# Editing a minibinder against a Kiritimatiellaceae repressor

The target is a transcriptional repressor from a Kiritimatiellaceae bacterium.

Target sequence: MKKQRTTQQRKVIEEICFSSTCPLSIDDIESRGKEILATLNRVTVYRNLNRMVDAGELTRFSHPEKGTLYEQANRPHHHHFFCKTCEATFELPGCGLSLKKQTPAGFIVEGHEVFLNGVCAACAS

Starting binder: GKREFVLYEVTIDGQTFFVAEFISAKDDELKARVLDENGEFVDDENIIDRAEELVDIYFDEIEQYQFEYENYDFLQ

Predicted complex (target, then binder):
Amino acid sequence: MKKQRTTQQRKVIEEICFSSTCPLSIDDIESRGKEILATLNRVTVYRNLNRMVDAGELTRFSHPEKGTLYEQANRPHHHHFFCKTCEATFELPGCGLSLKKQTPAGFIVEGHEVFLNGVCAACAS
Amino acid sequence: GKREFVLYEVTIDGQTFFVAEFISAKDDELKARVLDENGEFVDDENIIDRAEELVDIYFDEIEQYQFEYENYDFLQ
């Protein structure tokens, strides 16, 4: 049993989330956070992620293979390519998908997510 | 692995309570239970709501007690 300050945990979690250019899982955040603050606990990670999503600071979405992922909210529209070999995530431009032609009349589209999974050029050669 | 929960100590009308936060195994969501000073579950909804509200308001200032738990039926 160990006492600790919650402010240090919050600041570490925020730094990881807001410095990352790719979506992060809870496991990613916990692992990276423990390298900075060894006493960081998973319950506090969940609490802070929920708070940041509720405040509109993060967006939460589901990935078919990685589960729930978090990224900064209010970014320009983009998609993600996940390399299964090196596990790197690549940001893709958001062009080339037309949802208006596929959306029934009267429906309001508030967003979408596209995930590509495969092997990046470096790993494929 | 091992499951974790955290406790926060709060005071309501001069009486000590604890808020236990944990991740539910059933739905992988953050849940909370409120305990009195003897470690027994509180059923009074007004005390429960106030205790959880105090943790939210004072989160940056409050101290957290961290526990690892292998049998967590008590928190389900």

Every structure here, and every verdict on binding, is computed rather than measured.

## 1. Asp56Ser and Glu63Arg

The binder's helical Asp56 forms a salt bridge with target Arg47, and Glu63, in a loop, forms another with target Lys3. The edits make the binder a worse predicted partner, so the starting sequence remains the working design.

Ser56 hardly reaches Arg47, while Arg63 puts a positive charge beside target Lys3 and Arg5. Removing two acids from a basic surface is the likely cost.

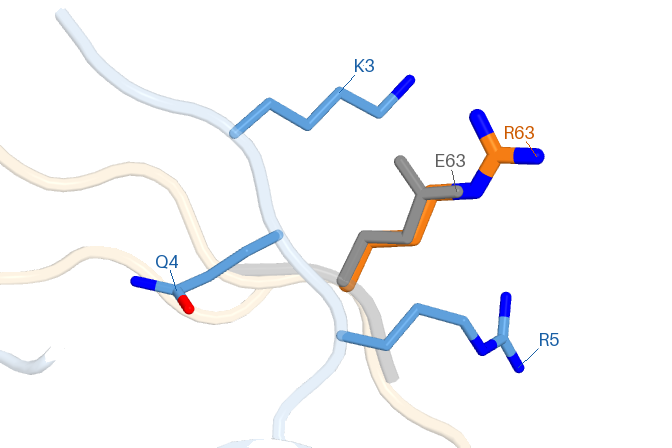
Glu63Arg near target Lys3, Gln4 and Arg5, with the old side chain gray, the new one orange and target residues blue. Throughout, dashed lines are the polar contacts of just the one model drawn; the text goes by what most predictions agree on, which may be fewer bonds.

## 2. Phe59Leu and Phe67Ala

Phe59, on the helix, rests against target Thr6 and Arg47; Phe67, on the fourth strand, meets target Met1. This variant does essentially nothing to predicted binding and is set aside.

Both smaller residues keep those partners, including the backbone hydrogen bond from position 59 to Thr6. Neither ring seems essential.

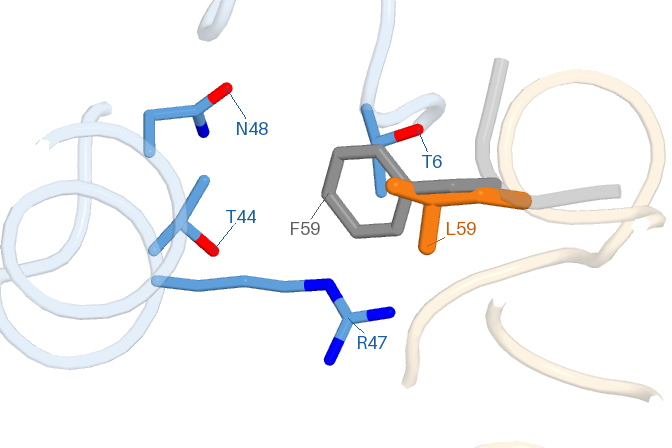
Phe59Leu beside target Thr6, Thr44, Arg47 and Asn48.

## 3. Asp28Ser and Leu30Ile

On the third strand, Asp28 hydrogen-bonds to target Tyr46, and Leu30 lies against Tyr46 and Arg47. What these edits do, basically, is reduce predicted binding, and they are dropped.

Ile30 keeps both neighbors, but Ser28 only grazes Tyr46. The shorter serine may be responsible, though contacts also shift elsewhere.

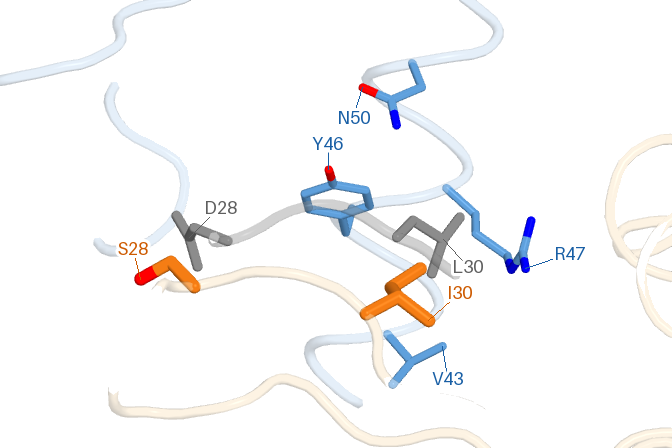
Leu30Ile and Asp28Ser with target Val43, Tyr46, Arg47 and Asn50.

## 4. Ile62Leu and Phe67Tyr

Loop residue Ile62 just brushes target Thr6, and Phe67 sits against target Met1. The model estimates that the pair boosts binding, and both edits enter the working design.

Leu62 gains a backbone hydrogen bond to Thr6, while Tyr67 stays on Met1. Moving the side-chain branch away from the backbone may let the loop settle, but neither edit is tested alone.

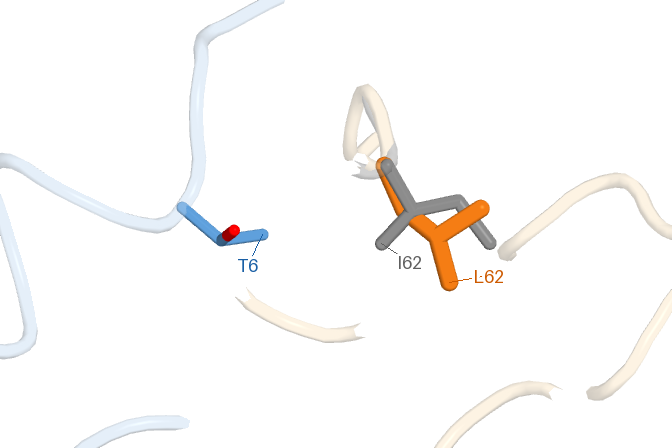
Ile62Leu next to target Thr6.

## 5. Leu30Lys and Gln64Arg

Leu30 contacts target Tyr46 and Arg47. Gln64, on the fourth strand, pairs backbones with target Gln4 and hydrogen-bonds to Gln9, Asn41 and Thr44. The change hurts predicted binding badly and is discarded.

The variant cannot be placed on the target with confidence, so its contacts are unknown. Two new positive charges near a basic surface, one replacing a well-connected amide, are plausible causes.

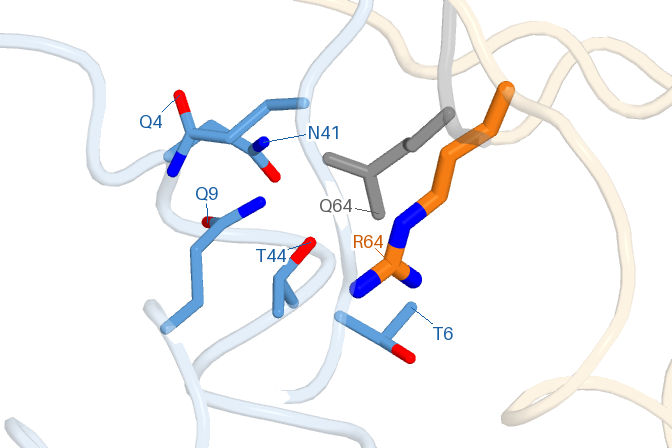
Gln64Arg with target Gln4, Thr6, Gln9, Asn41 and Thr44.

## 6. Ile23Leu and Glu61Val

Ile23, on the second strand, nestles against target Val43 and Tyr46; helical Glu61 scarcely meets target Thr6. With these edits, the binder is expected to bind far worse, and the working design stands.

Leu23 trades Val43 for Arg42, and binder Asp28 loses its hydrogen bond to Tyr46. Val61 gains a backbone bond to target Arg5, but valine is a poor helix former. Either edit could be the problem.

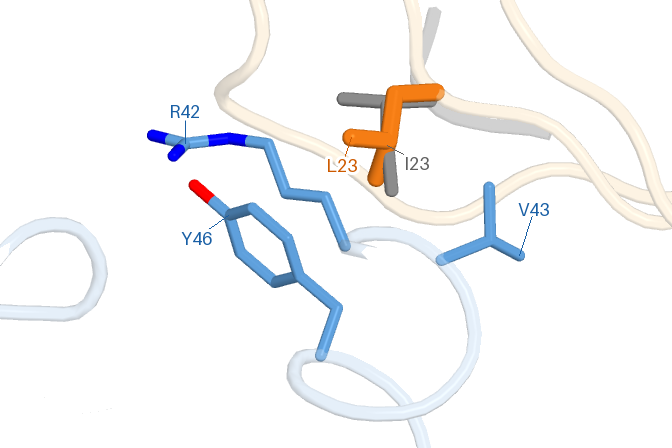
Ile23Leu among target Arg42, Val43 and Tyr46.

## 7. Ala51Gly and Gln66Ala

Helical Ala51 has no lasting target contact. Gln66, on the fourth strand, pairs backbones with target Lys2 and leans on Lys2 and Asn41. Relative to the working design, this variant sharply reduces predicted binding and is rejected.

Ala66 keeps the pairing and touches target Gln4, but no longer reaches Asn41. Gly51 may add to the loss by loosening the helix.

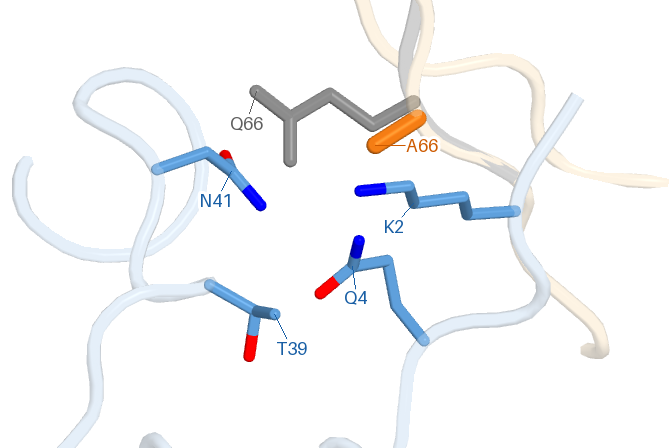
Gln66Ala near target Lys2, Gln4, Thr39 and Asn41.

## 8. Phe22Leu and Ile23Val

On the second strand, Phe22 skims target Val43, while Ile23 contacts Val43 and Tyr46. The edits basically leave predicted binding as it was, and are not kept.

Leu22 remains peripheral. Val23 holds both partners and adds target Arg42, perhaps because it shares isoleucine's strand-friendly branching. Binder Asp28 loses its Tyr46 hydrogen bond here too, so that loss alone need not be costly.

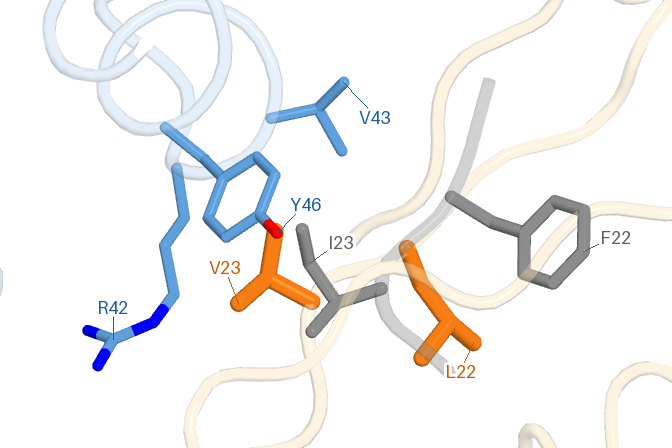
Ile23Val and Phe22Leu with target Arg42, Val43 and Tyr46.

## 9. Phe59Val and Glu63Asp

Phe59 lies against target Thr6 and Arg47, and Glu63 forms a salt bridge with target Lys3. The model estimates stronger binding, and the working design takes both edits.

Asp63 now bridges to both Lys3 and Arg5, so the shorter acid seems better placed between them. Val59 keeps its partners, and its smaller size may help binder Tyr8 and Gln64 close in on Thr6. Leu62 loses its Thr6 bond, and the two edits' contributions cannot be separated.

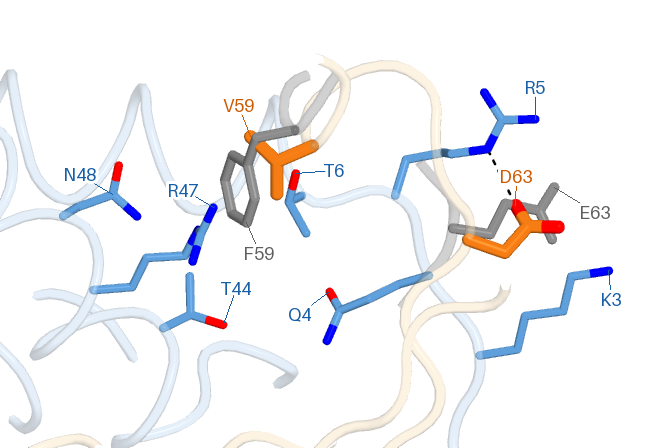
Phe59Val and Glu63Asp with target Lys3, Gln4, Arg5, Thr6, Thr44, Arg47 and Asn48.

## 10. Gln64Met and Tyr67Val

Gln64 hydrogen-bonds to target Gln9, Asn41 and Thr44, and Tyr67 touches target Met1. The change is predicted to hurt binding and is not adopted.

Val67 still meets Met1. Met64 keeps the backbone pairing with target Gln4, but lacks an amide and loses the other hydrogen bonds, probably the main cost. Binder Gln66 also stops pairing with target Lys2.

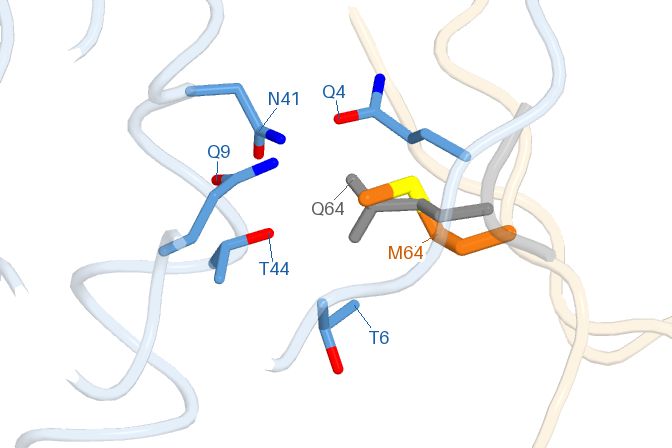
Gln64Met with target Gln4, Thr6, Gln9, Asn41 and Thr44.

## 11. Asp28Gly and Val59Tyr

Asp28 lies against target Tyr46 and hydrogen-bonds to it; Val59 contacts target Thr6 and Arg47. The edits make the binder's predicted grip much weaker, so neither stays.

Gly28 offers Tyr46 only a backbone bond and may make its strand floppier. Tyr59 keeps valine's partners, but binder Gln64 loses touch with Thr6, possibly through crowding.

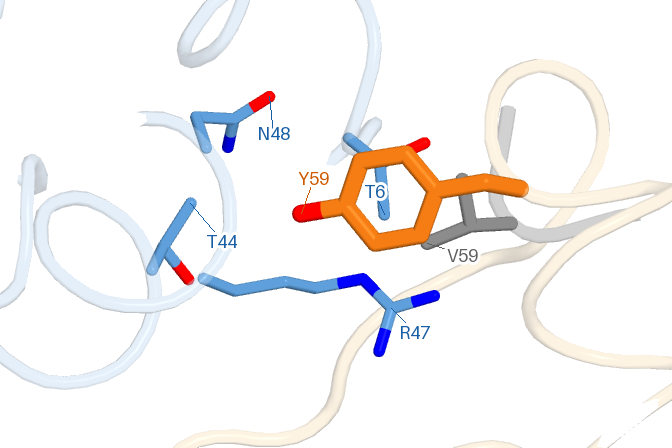
Val59Tyr beside target Thr6, Thr44, Arg47 and Asn48.

## 12. Tyr8Asp and Gln66Ser

Tyr8, on the first strand, touches target Thr6, while Gln66 rests on target Lys2 and Asn41. This variant cuts predicted binding steeply, leaving the working design unchanged.

Asp8 gains a salt bridge to target Arg47, but binder Asp56 loses its own, so the new acid seems merely to compete. Ser66 bonds to the Lys2 backbone yet, like alanine, falls short of Asn41.

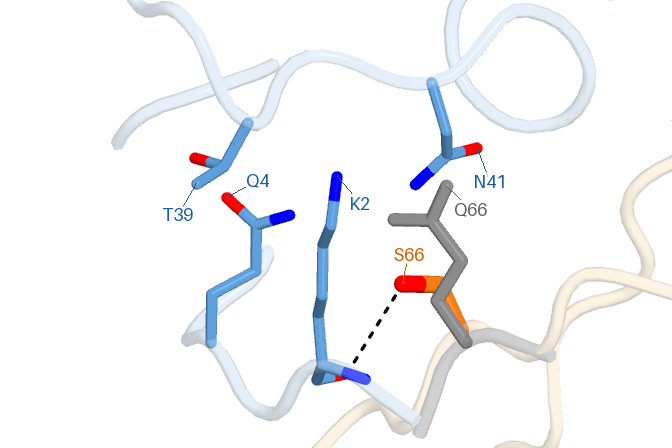
Gln66Ser near target Lys2, Gln4, Thr39 and Asn41.

## 13. Glu21Lys and Tyr67Phe

Glu21, on the second strand, forms a salt bridge with target Arg47, and Tyr67 meets target Met1. In essence, these edits greatly reduce predicted binding, and both are dropped.

Lys21 makes only glancing contact with Arg47, and binder Asp56 loses its bridge to that arginine too. Phe67 keeps Met1 and was present in the starting design, so the charge reversal is the likelier culprit.

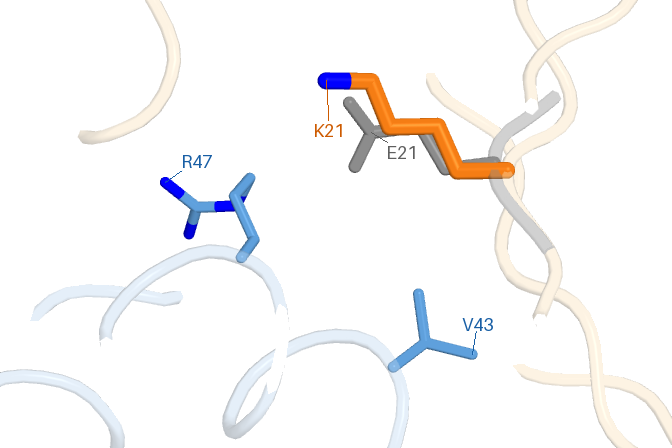
Glu21Lys near target Val43 and Arg47.

## 14. Asp28Met and Val59Tyr

Asp28 engages target Tyr46, and Val59 sits against target Thr6 and Arg47. The model estimates much diminished binding, so the working design holds.

Met28 all but leaves Tyr46. Tyr59 adds a hydrogen bond to target Asn48, but binder Tyr8 and Gln64 both lose Thr6. Crowding is again plausible, although Tyr59 never appears without an edit to Asp28.

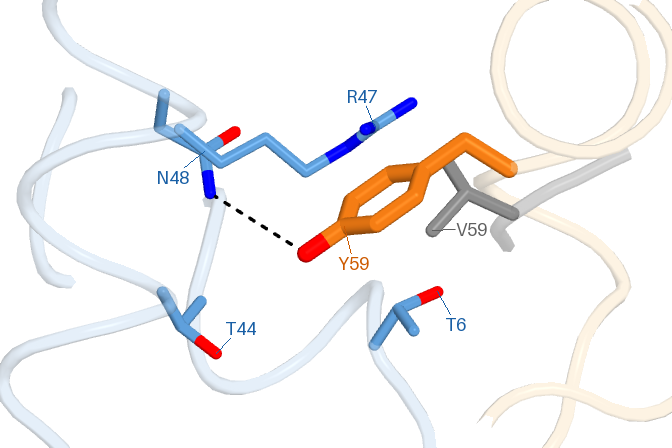
Val59Tyr with target Thr6, Thr44, Arg47 and Asn48.

## 15. Ile23Met and Leu30Met

Ile23 contacts target Val43 and Tyr46, while Leu30 spans Tyr46 and Arg47. The change hurts predicted binding and is left behind.

Met23 adds target Arg42, and Met30 shifts from Arg47 to Val43. Flexible methionines may fit this patch less firmly than branched side chains, though the contacts alone do not settle it.

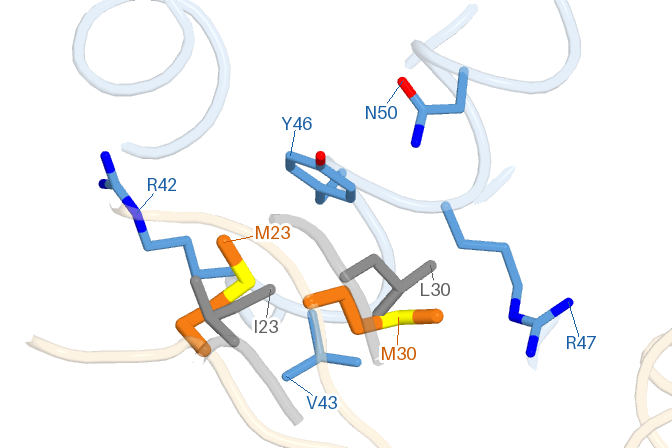
Leu30Met and Ile23Met with target Arg42, Val43, Tyr46, Arg47 and Asn50.

## 16. Glu4Arg and Gln64Ile

Loop residue Glu4 hydrogen-bonds to the backbone of target Arg42, despite lying near target Glu30. Gln64 bonds to target Gln9, Asn41 and Thr44. The edits make the binder far worse in the predictions and are rejected.

Arg4 gives up the Arg42 bond and meets another like charge, target Lys34. Ile64 keeps its backbone pairing with target Gln4 but loses the polar network. Both losses probably matter.

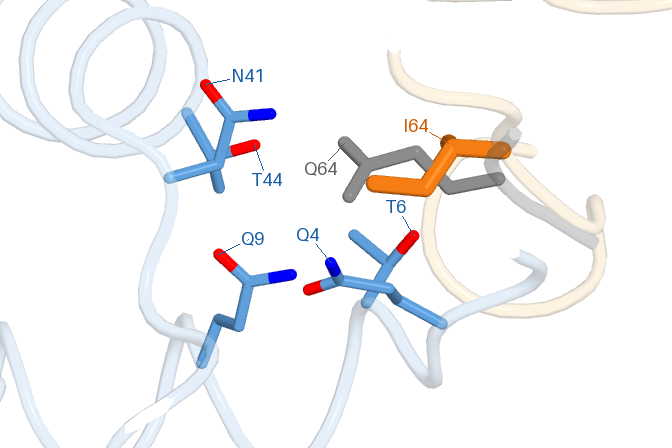
Gln64Ile with target Gln4, Thr6, Gln9, Asn41 and Thr44.

## The final design

The best design is the one from trial 9, carrying Phe59Val, Ile62Leu, Glu63Asp and Phe67Tyr. It is predicted to bind far better than the start, with a confidently modelled interface.

Final binder: GKREFVLYEVTIDGQTFFVAEFISAKDDELKARVLDENGEFVDDENIIDRAEELVDIYVDELDQYQYEYENYDFLQ

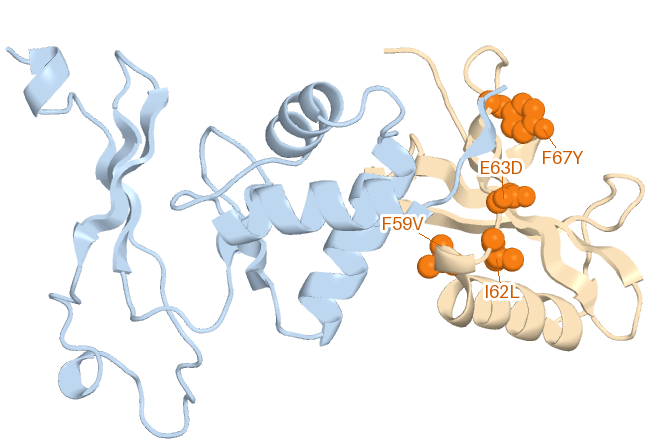
The final complex, with the target pale blue, the binder pale orange and side chains that differ from the start as orange spheres.

## What this target wants

Because the edits come in pairs, preferences at single positions are inferences. The predictions favor acids facing the target's basic residues: binder Glu21 and Asp56 at Arg47, Asp60 at Arg10, and Asp63 between Lys3 and Arg5.

They also favor a binder strand paired with the target's N-terminal backbone. On that strand, Gln64 supplies hydrogen bonds to target Gln9, Asn41 and Thr44, and Gln66 has the length to reach Asn41. Position 67 looks more forgiving.

Around target Val43 and Tyr46, the favored binder residues are isoleucine or valine at 23, aspartate at 28 and leucine at 30. Against target Thr6 and Arg47, a compact hydrophobic residue suits position 59, with Leu62 in the following loop.

The predictions argue against new positive charges at the interface, replacing either glutamine or Asp28, and probably tyrosine at 59. An extra salt bridge or hydrogen bond seems to offer little when it displaces contacts the binder already has.